Scientist: The target is a helix-turn-helix domain-containing protein from Mycobacteriaceae.

Target sequence: MTDTIAVTATDPDTEAVDEVLGREEAANYLKISLPTFMDLIKRGELRAAKVGRQWRIKRSWIEEYLENAAAASA

Starting minibinder: SARMARLLAQAPEGVDSKELLAEVRDIRREAVALLANPSLSKRVKDNRLLDIMLNFNQALKLLAMVDKSDPQYKKIEKAAQKYEDLVDRYNQ

The predicted pose of the binder on its target:
Amino acid sequence: MTDTIAVTATDPDTEAVDEVLGREEAANYLKISLPTFMDLIKRGELRAAKVGRQWRIKRSWIEEYLENAAAASA
Amino acid sequence: SARMARLLAQAPEGVDSKELLAEVRDIRREAVALLANPSLSKRVKDNRLLDIMLNFNQALKLLAMVDKSDPQYKKIEKAAQKYEDLVDRYNQ
């Protein structure tokens, strides 16, 4: 069941890496409507990747948007 | 990449179709190198592939600005399709 104490090297950046959200989850994360969320993508303000028919958004891309929005209102 | 940055900066005035072709081919090569790397876990590959797919989506937006009569247009379209086939196979 459990591996030995000397476990495989784990890349900390990889383990702390980016939760991936669908578009409804991402819109909910930002607390905005889905149409408003899609407008952010269309305007290039928020990064998003389309995989087949589904949208995928990394949480770091949402945090980037929030940081940029905060800087613009300062 | 430097090439993508130049393409985006020049896009209001027009897209250099030869540079776009090179960029799409490079995006595919980057994806091949990522997905073939035995040292990376599936989780890392999936995560980094999203960054590559973001760049590819930008390339497709630029392709939409290229005149369909451009000699490079069909070549870019074919290169883009090869990339999409690669990603589809990986995700299946």

All structures and outcomes here are computed predictions, untested by experiment.

What does Leu50Val/Leu54Tyr do in the binder?

Colleague: It ranks far higher and becomes the template, the design that subsequent swaps build on. Position 50 still sits against the target's Val20, Arg56, Lys58 and Trp61, and position 54 against its Arg47 and Trp61. Nearby, binder Met53 gains target Ala49 and binder Asn57 hydrogen-bonds to the target's Lys50 backbone, though binder Asn47 leaves target Val17. The binder's third helix, which carries both swaps, may settle better, but neither swap can take sole credit.

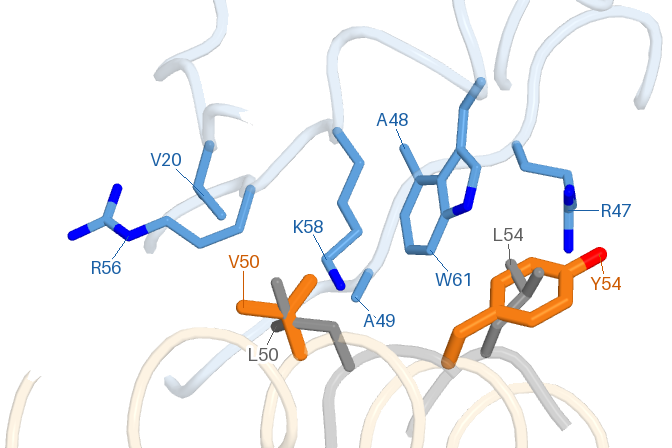
Leu50Val/Leu54Tyr near target Val20, Arg47, Lys58 and Trp61, with old side chains gray, new ones orange and target residues blue. Each close-up shows one of several predicted models, with close polar atoms joined by dashes; a bond that most other predictions lack is treated as absent in the text.

Scientist: What about Asn47Trp/Asp51Ile on that helix?

Colleague: The pair ranks far lower. In the template, Asn47 hydrogen-bonds to the target's Lys58 and Asp18 backbone, while Asp51 forms a salt bridge with that lysine. The variant cannot be placed reliably, so crowding and lost charge are only possible explanations.

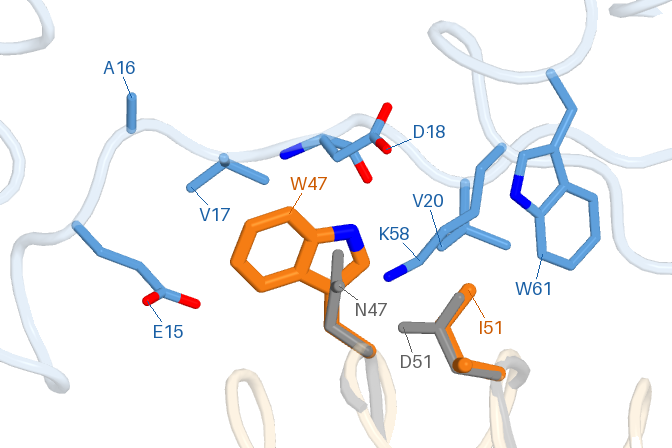
Asn47Trp/Asp51Ile laid onto the template's pose, near target Asp18, Val20 and Lys58.

Scientist: And Arg43Val/Tyr54Phe?

Colleague: That ranks lower. Binder position 43 still only grazes target Val17, and phenylalanine keeps tyrosine's contacts with target Arg47 and Trp61, leaving the drop unexplained.

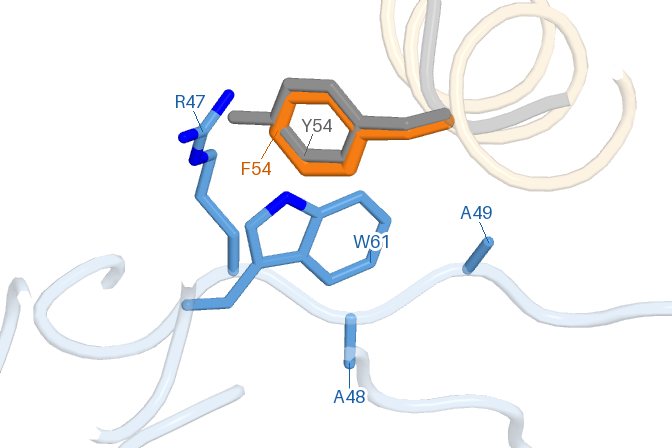
Tyr54Phe beside target Arg47 and Trp61.

Scientist: How does Val44Phe fare?

Colleague: It ranks about level, so the template keeps valine. Valine brushes target Glu15 and phenylalanine brushes target Pro12, suggesting a position at the fringe of the interface.

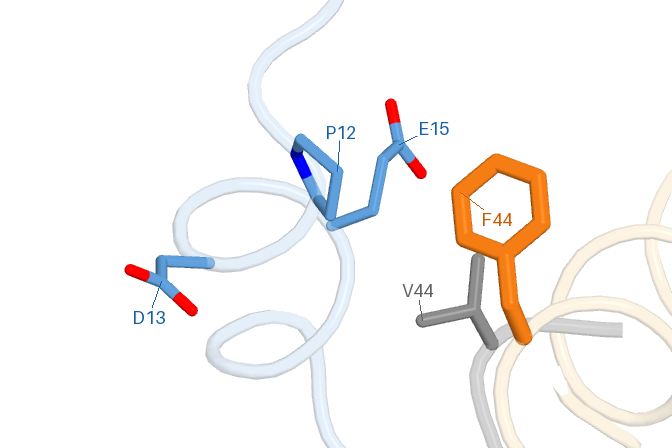
Val44Phe near target Pro12, Asp13 and Glu15.

Scientist: What happens with Arg43Ala/Asn57Ser?

Colleague: This trial ranks far lower. Neither new residue holds a steady contact, so the bond to the target's Lys50 backbone goes, along with a faint touch on its Val17. Binder Met53 also loses target Ala49. Serine may be too short to reach the backbone, though the swaps are not separated.

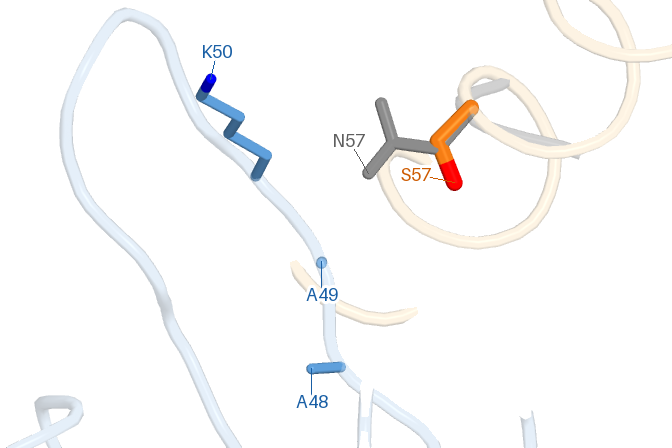
Asn57Ser beside target Ala48, Ala49 and Lys50.

Scientist: And Asp51Pro?

Colleague: Proline ranks lower. It still touches target Lys58 but cannot form the salt bridge, and binder Asn47 loses its bond to the target's Asp18 backbone. Proline may also distort the helix.

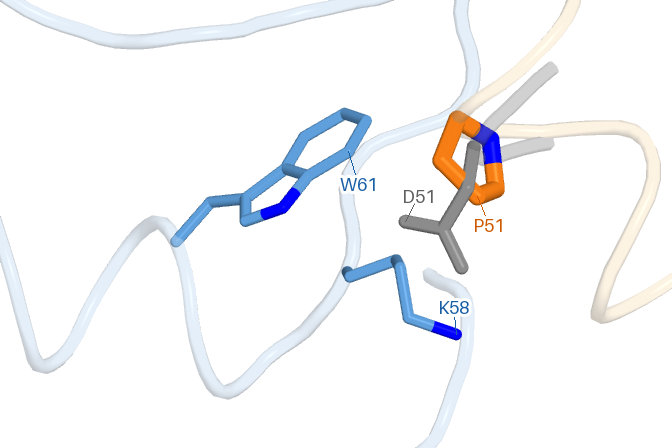
Asp51Pro near target Lys58 and Trp61.

Scientist: What does Tyr54Phe do alone?

Colleague: The ranking is essentially unchanged, and tyrosine stays. Either ring rests against target Arg47 and Trp61, so the hydroxyl seems dispensable. The earlier paired drop therefore probably comes from Arg43Val or the combination.

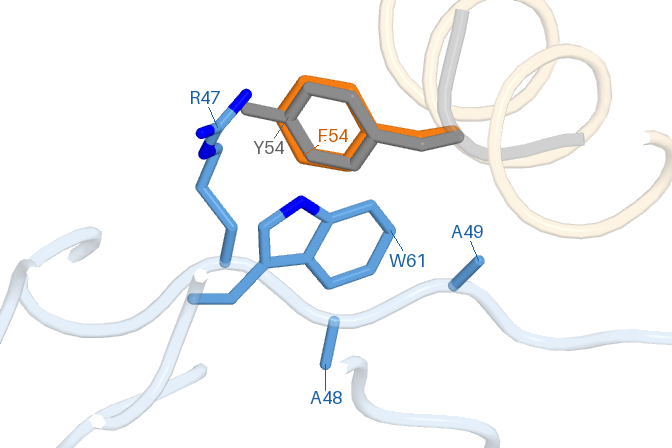
Tyr54Phe with target Arg47, Ala48, Ala49 and Trp61.

Scientist: How about Asn47Lys?

Colleague: It ranks far lower. Asparagine's hydrogen bonds to target Asp18 and Lys58 give way to a contact with target Val20. A positive charge so near the target's lysine may also be unfavorable.

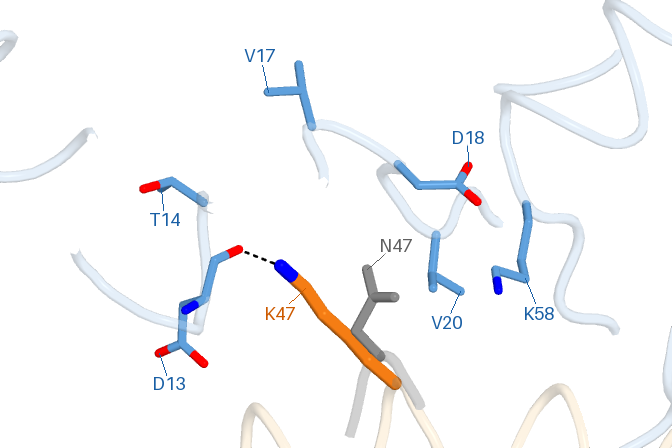
Asn47Lys near target Asp18, Val20 and Lys58.

Scientist: And Asn47Phe?

Colleague: Again, far lower. The ring lies against target Ala16, Glu19, Val20 and Lys58, but the hydrogen bonds disappear. Its bulk may fit poorly despite the broad contact.

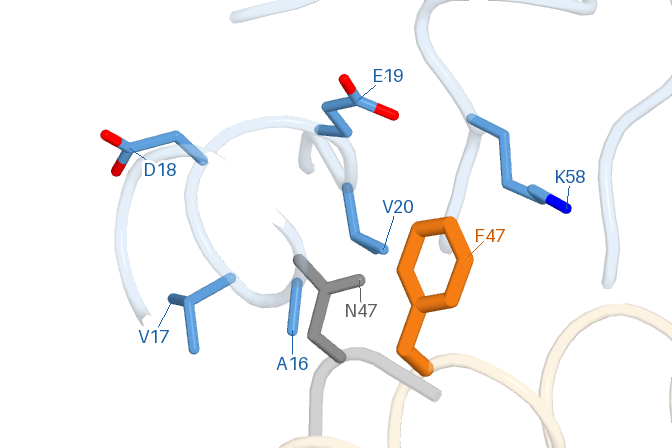
Asn47Phe among target Ala16, Glu19, Val20 and Lys58.

Scientist: Where does Asp51Glu land?

Colleague: Lower than the template. Glutamate preserves the salt bridge to target Lys58, but leans on target Trp61 instead of the lysine. Charge alone seems insufficient, and the shorter aspartate may have better geometry.

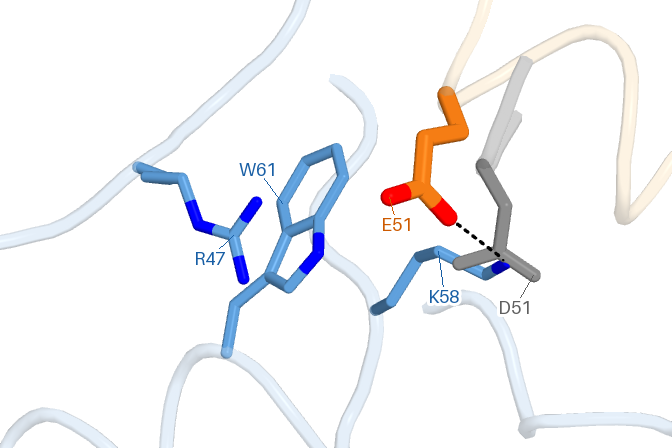
Asp51Glu beside target Lys58 and Trp61.

Scientist: What about Asp51Phe?

Colleague: That swap ranks far lower. The salt bridge to target Lys58 is gone, and the ring only skims target Arg47 and Trp61, apparently offering little in return.

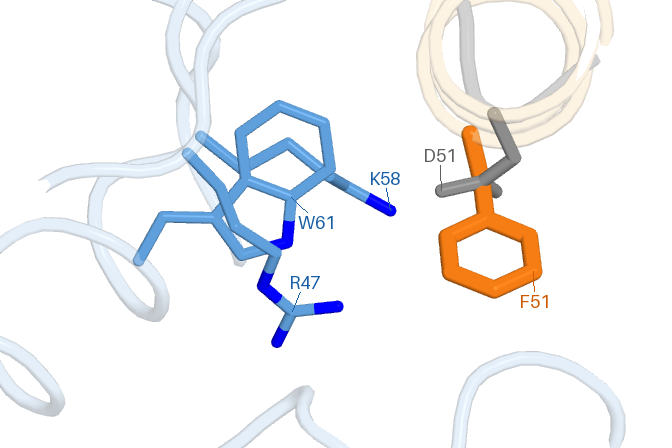
Asp51Phe near target Arg47, Lys58 and Trp61.

Scientist: And Asn47Val?

Colleague: Valine ranks higher and enters the template. It trades asparagine's hydrogen bonds for close contact with target Asp18, Val20 and Lys58. Binder Arg48 now rests on target Glu15, while binder Met53 leaves target Ala49. Those hydrogen bonds are evidently replaceable, and a compact nonpolar group may fit where lysine and phenylalanine are too large.

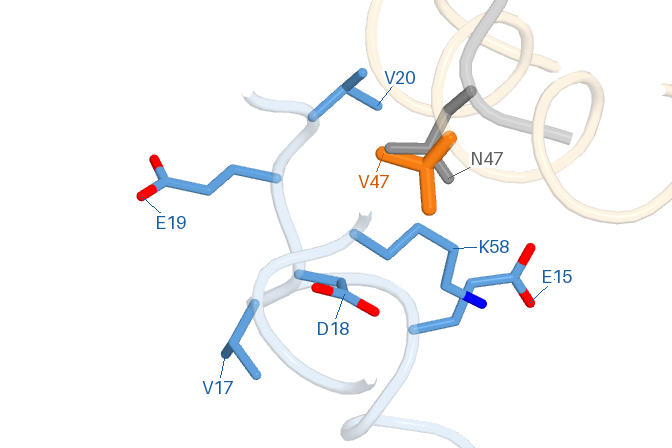
Asn47Val among target Asp18, Val20 and Lys58.

Scientist: How does Asn57Gln do?

Colleague: It ranks far lower. Glutamine keeps the bond to the target's Lys50 backbone, adds one to its Ala48 backbone and touches its Ala49, as binder Met53 now does. However, binder Val47 loses target Lys58, and binder Arg48 loses its salt bridge to target Glu15. The longer side chain may shift the helix, but the contacts do not clearly explain so large a drop.

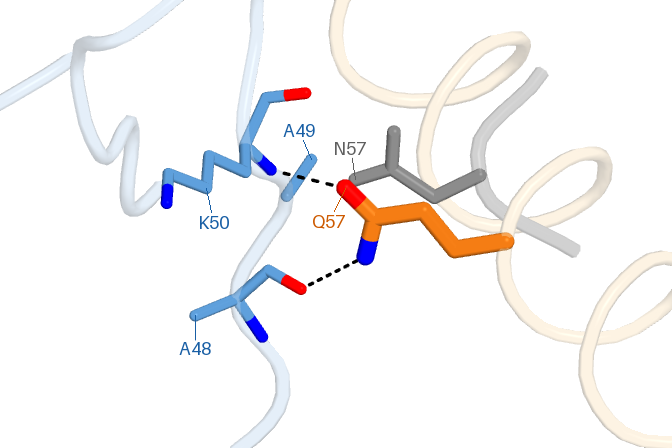
Asn57Gln beside target Ala48, Ala49 and Lys50.

Scientist: What comes of Tyr54Leu?

Colleague: Restoring leucine ranks far lower. It still meets target Arg47 and Trp61 but exchanges target Ala48 for Ala49, and binder Val47 loses target Lys58. Since phenylalanine is tolerated, a flat aromatic ring probably suits the arginine and tryptophan surfaces better.

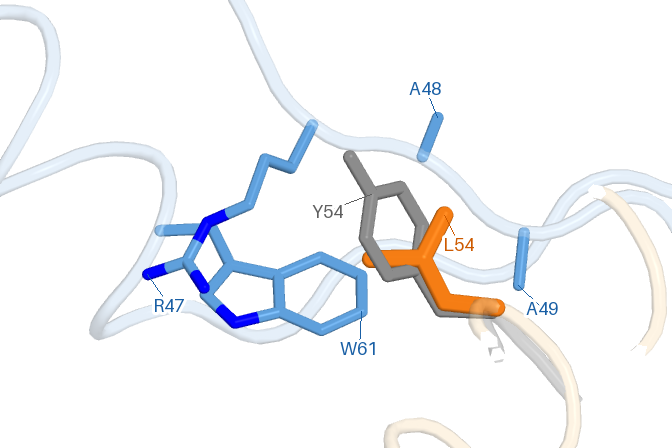
Tyr54Leu with target Arg47, Ala48, Ala49 and Trp61.

Scientist: And Arg48Gln/Tyr54Arg?

Colleague: Together they rank far lower, with no trustworthy arrangement of the complex. The swaps remove the charge paired with target Glu15 and replace the ring beside target Arg47 with a like charge. Either could contribute.

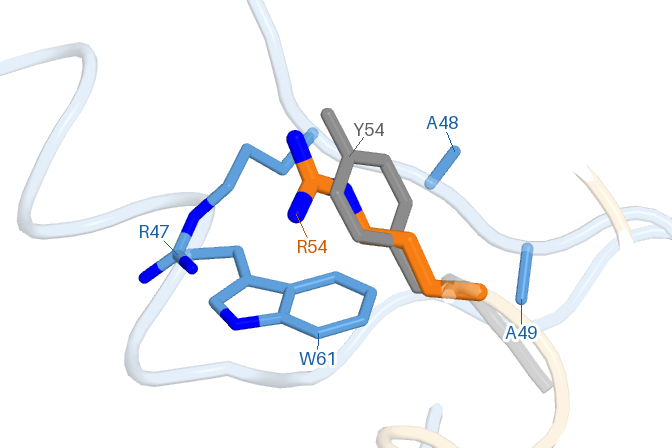
Tyr54Arg near target Arg47 and Trp61.

Scientist: What does Met53Ser do?

Colleague: It ranks higher and is carried into the template. Serine touches target Val51 as methionine does, and now binder Leu49 and Val87, the latter on the fourth helix, reach that valine too. The smaller side chain may let the helices approach the target's strand. The gain comes despite binder Val47 losing target Lys58 and binder Arg48 losing target Glu15.

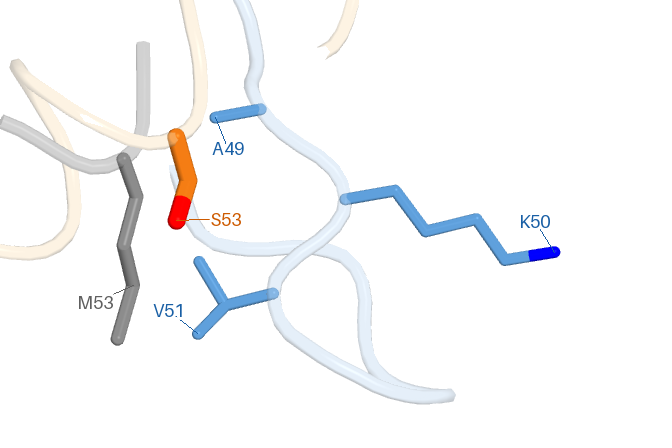
Met53Ser beside target Ala49, Lys50 and Val51.

Scientist: How about Ser53Ile/Tyr54Glu?

Colleague: This variant ranks far lower. Glutamate forms a salt bridge with target Arg47, isoleucine adds target Ala49, and binder Arg48 regains target Glu15. Yet binder Leu49 and Val87 leave target Val51, and binder Val47 leaves target Val20. Renewed bulk at 53, the missing ring at 54, or both may outweigh the new charge pairs.

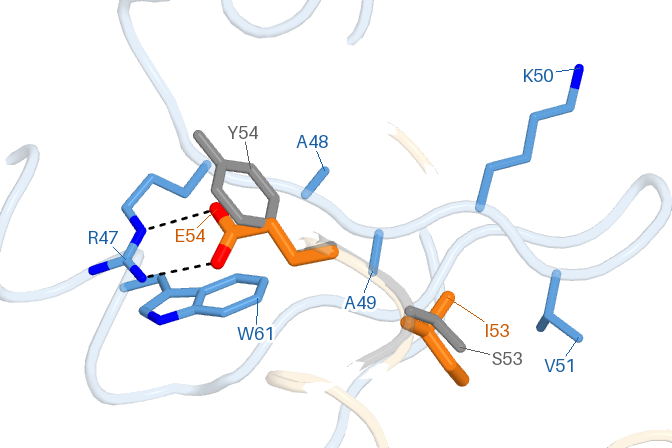
Ser53Ile/Tyr54Glu near target Arg47, Ala49, Val51 and Trp61.

Scientist: And Val50Gln/Asn57Ile?

Colleague: Far lower than the template. Glutamine keeps valine's neighbors but puts a polar amide against target Val20 and Trp61. Isoleucine loses the bond to the target's Lys50 backbone and hardly reaches that strand, while binder Tyr83 replaces Leu49 against target Val51. Either swap could be responsible.

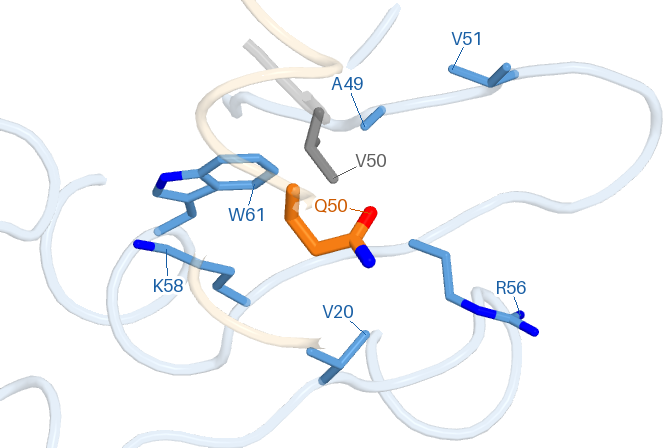
Val50Gln among target Val20, Arg56, Lys58 and Trp61.

Scientist: Which design is best overall?

Colleague: The one carrying Asn47Val/Leu50Val/Met53Ser/Leu54Tyr, which ranks far higher than the start and has a confidently predicted interface.

Its sequence is: SARMARLLAQAPEGVDSKELLAEVRDIRREAVALLANPSLSKRVKDVRLVDISYNFNQALKLLAMVDKSDPQYKKIEKAAQKYEDLVDRYNQ

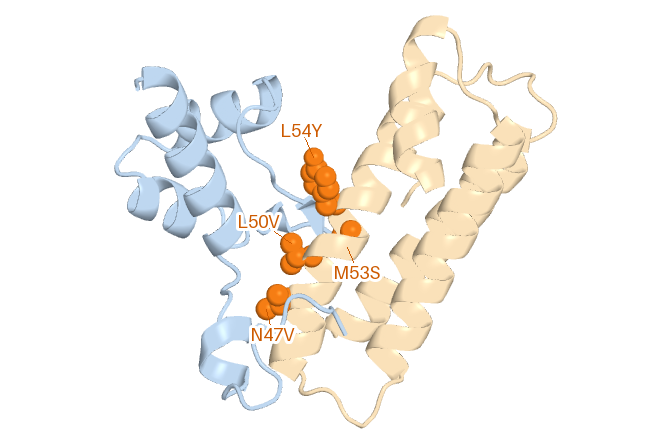
The whole complex, with the target pale blue, the binder pale orange and side chains that differ from the start as orange spheres.

Scientist: So what does this target want from a binder?

Colleague: The predictions favor an interface carried by the binder's third helix. They favor compact valines at 47 and 50 against target Val20, with the second also meeting target Arg56, Lys58 and Trp61, although position 50 is never varied alone. They prefer aspartate at 51 to pair with target Lys58, an aromatic ring at 54 against target Arg47 and Trp61, and asparagine at 57 to bond with the target's Lys50 backbone. A small serine at 53 appears to let binder Leu49 and Val87 reach target Val51.

They disfavor long or bulky residues at 47, lengthening or removing the acid at 51, losing the ring at 54, and replacing the asparagine at 57. Here, side-chain size and fit seem to count for more than an extra hydrogen bond or salt bridge.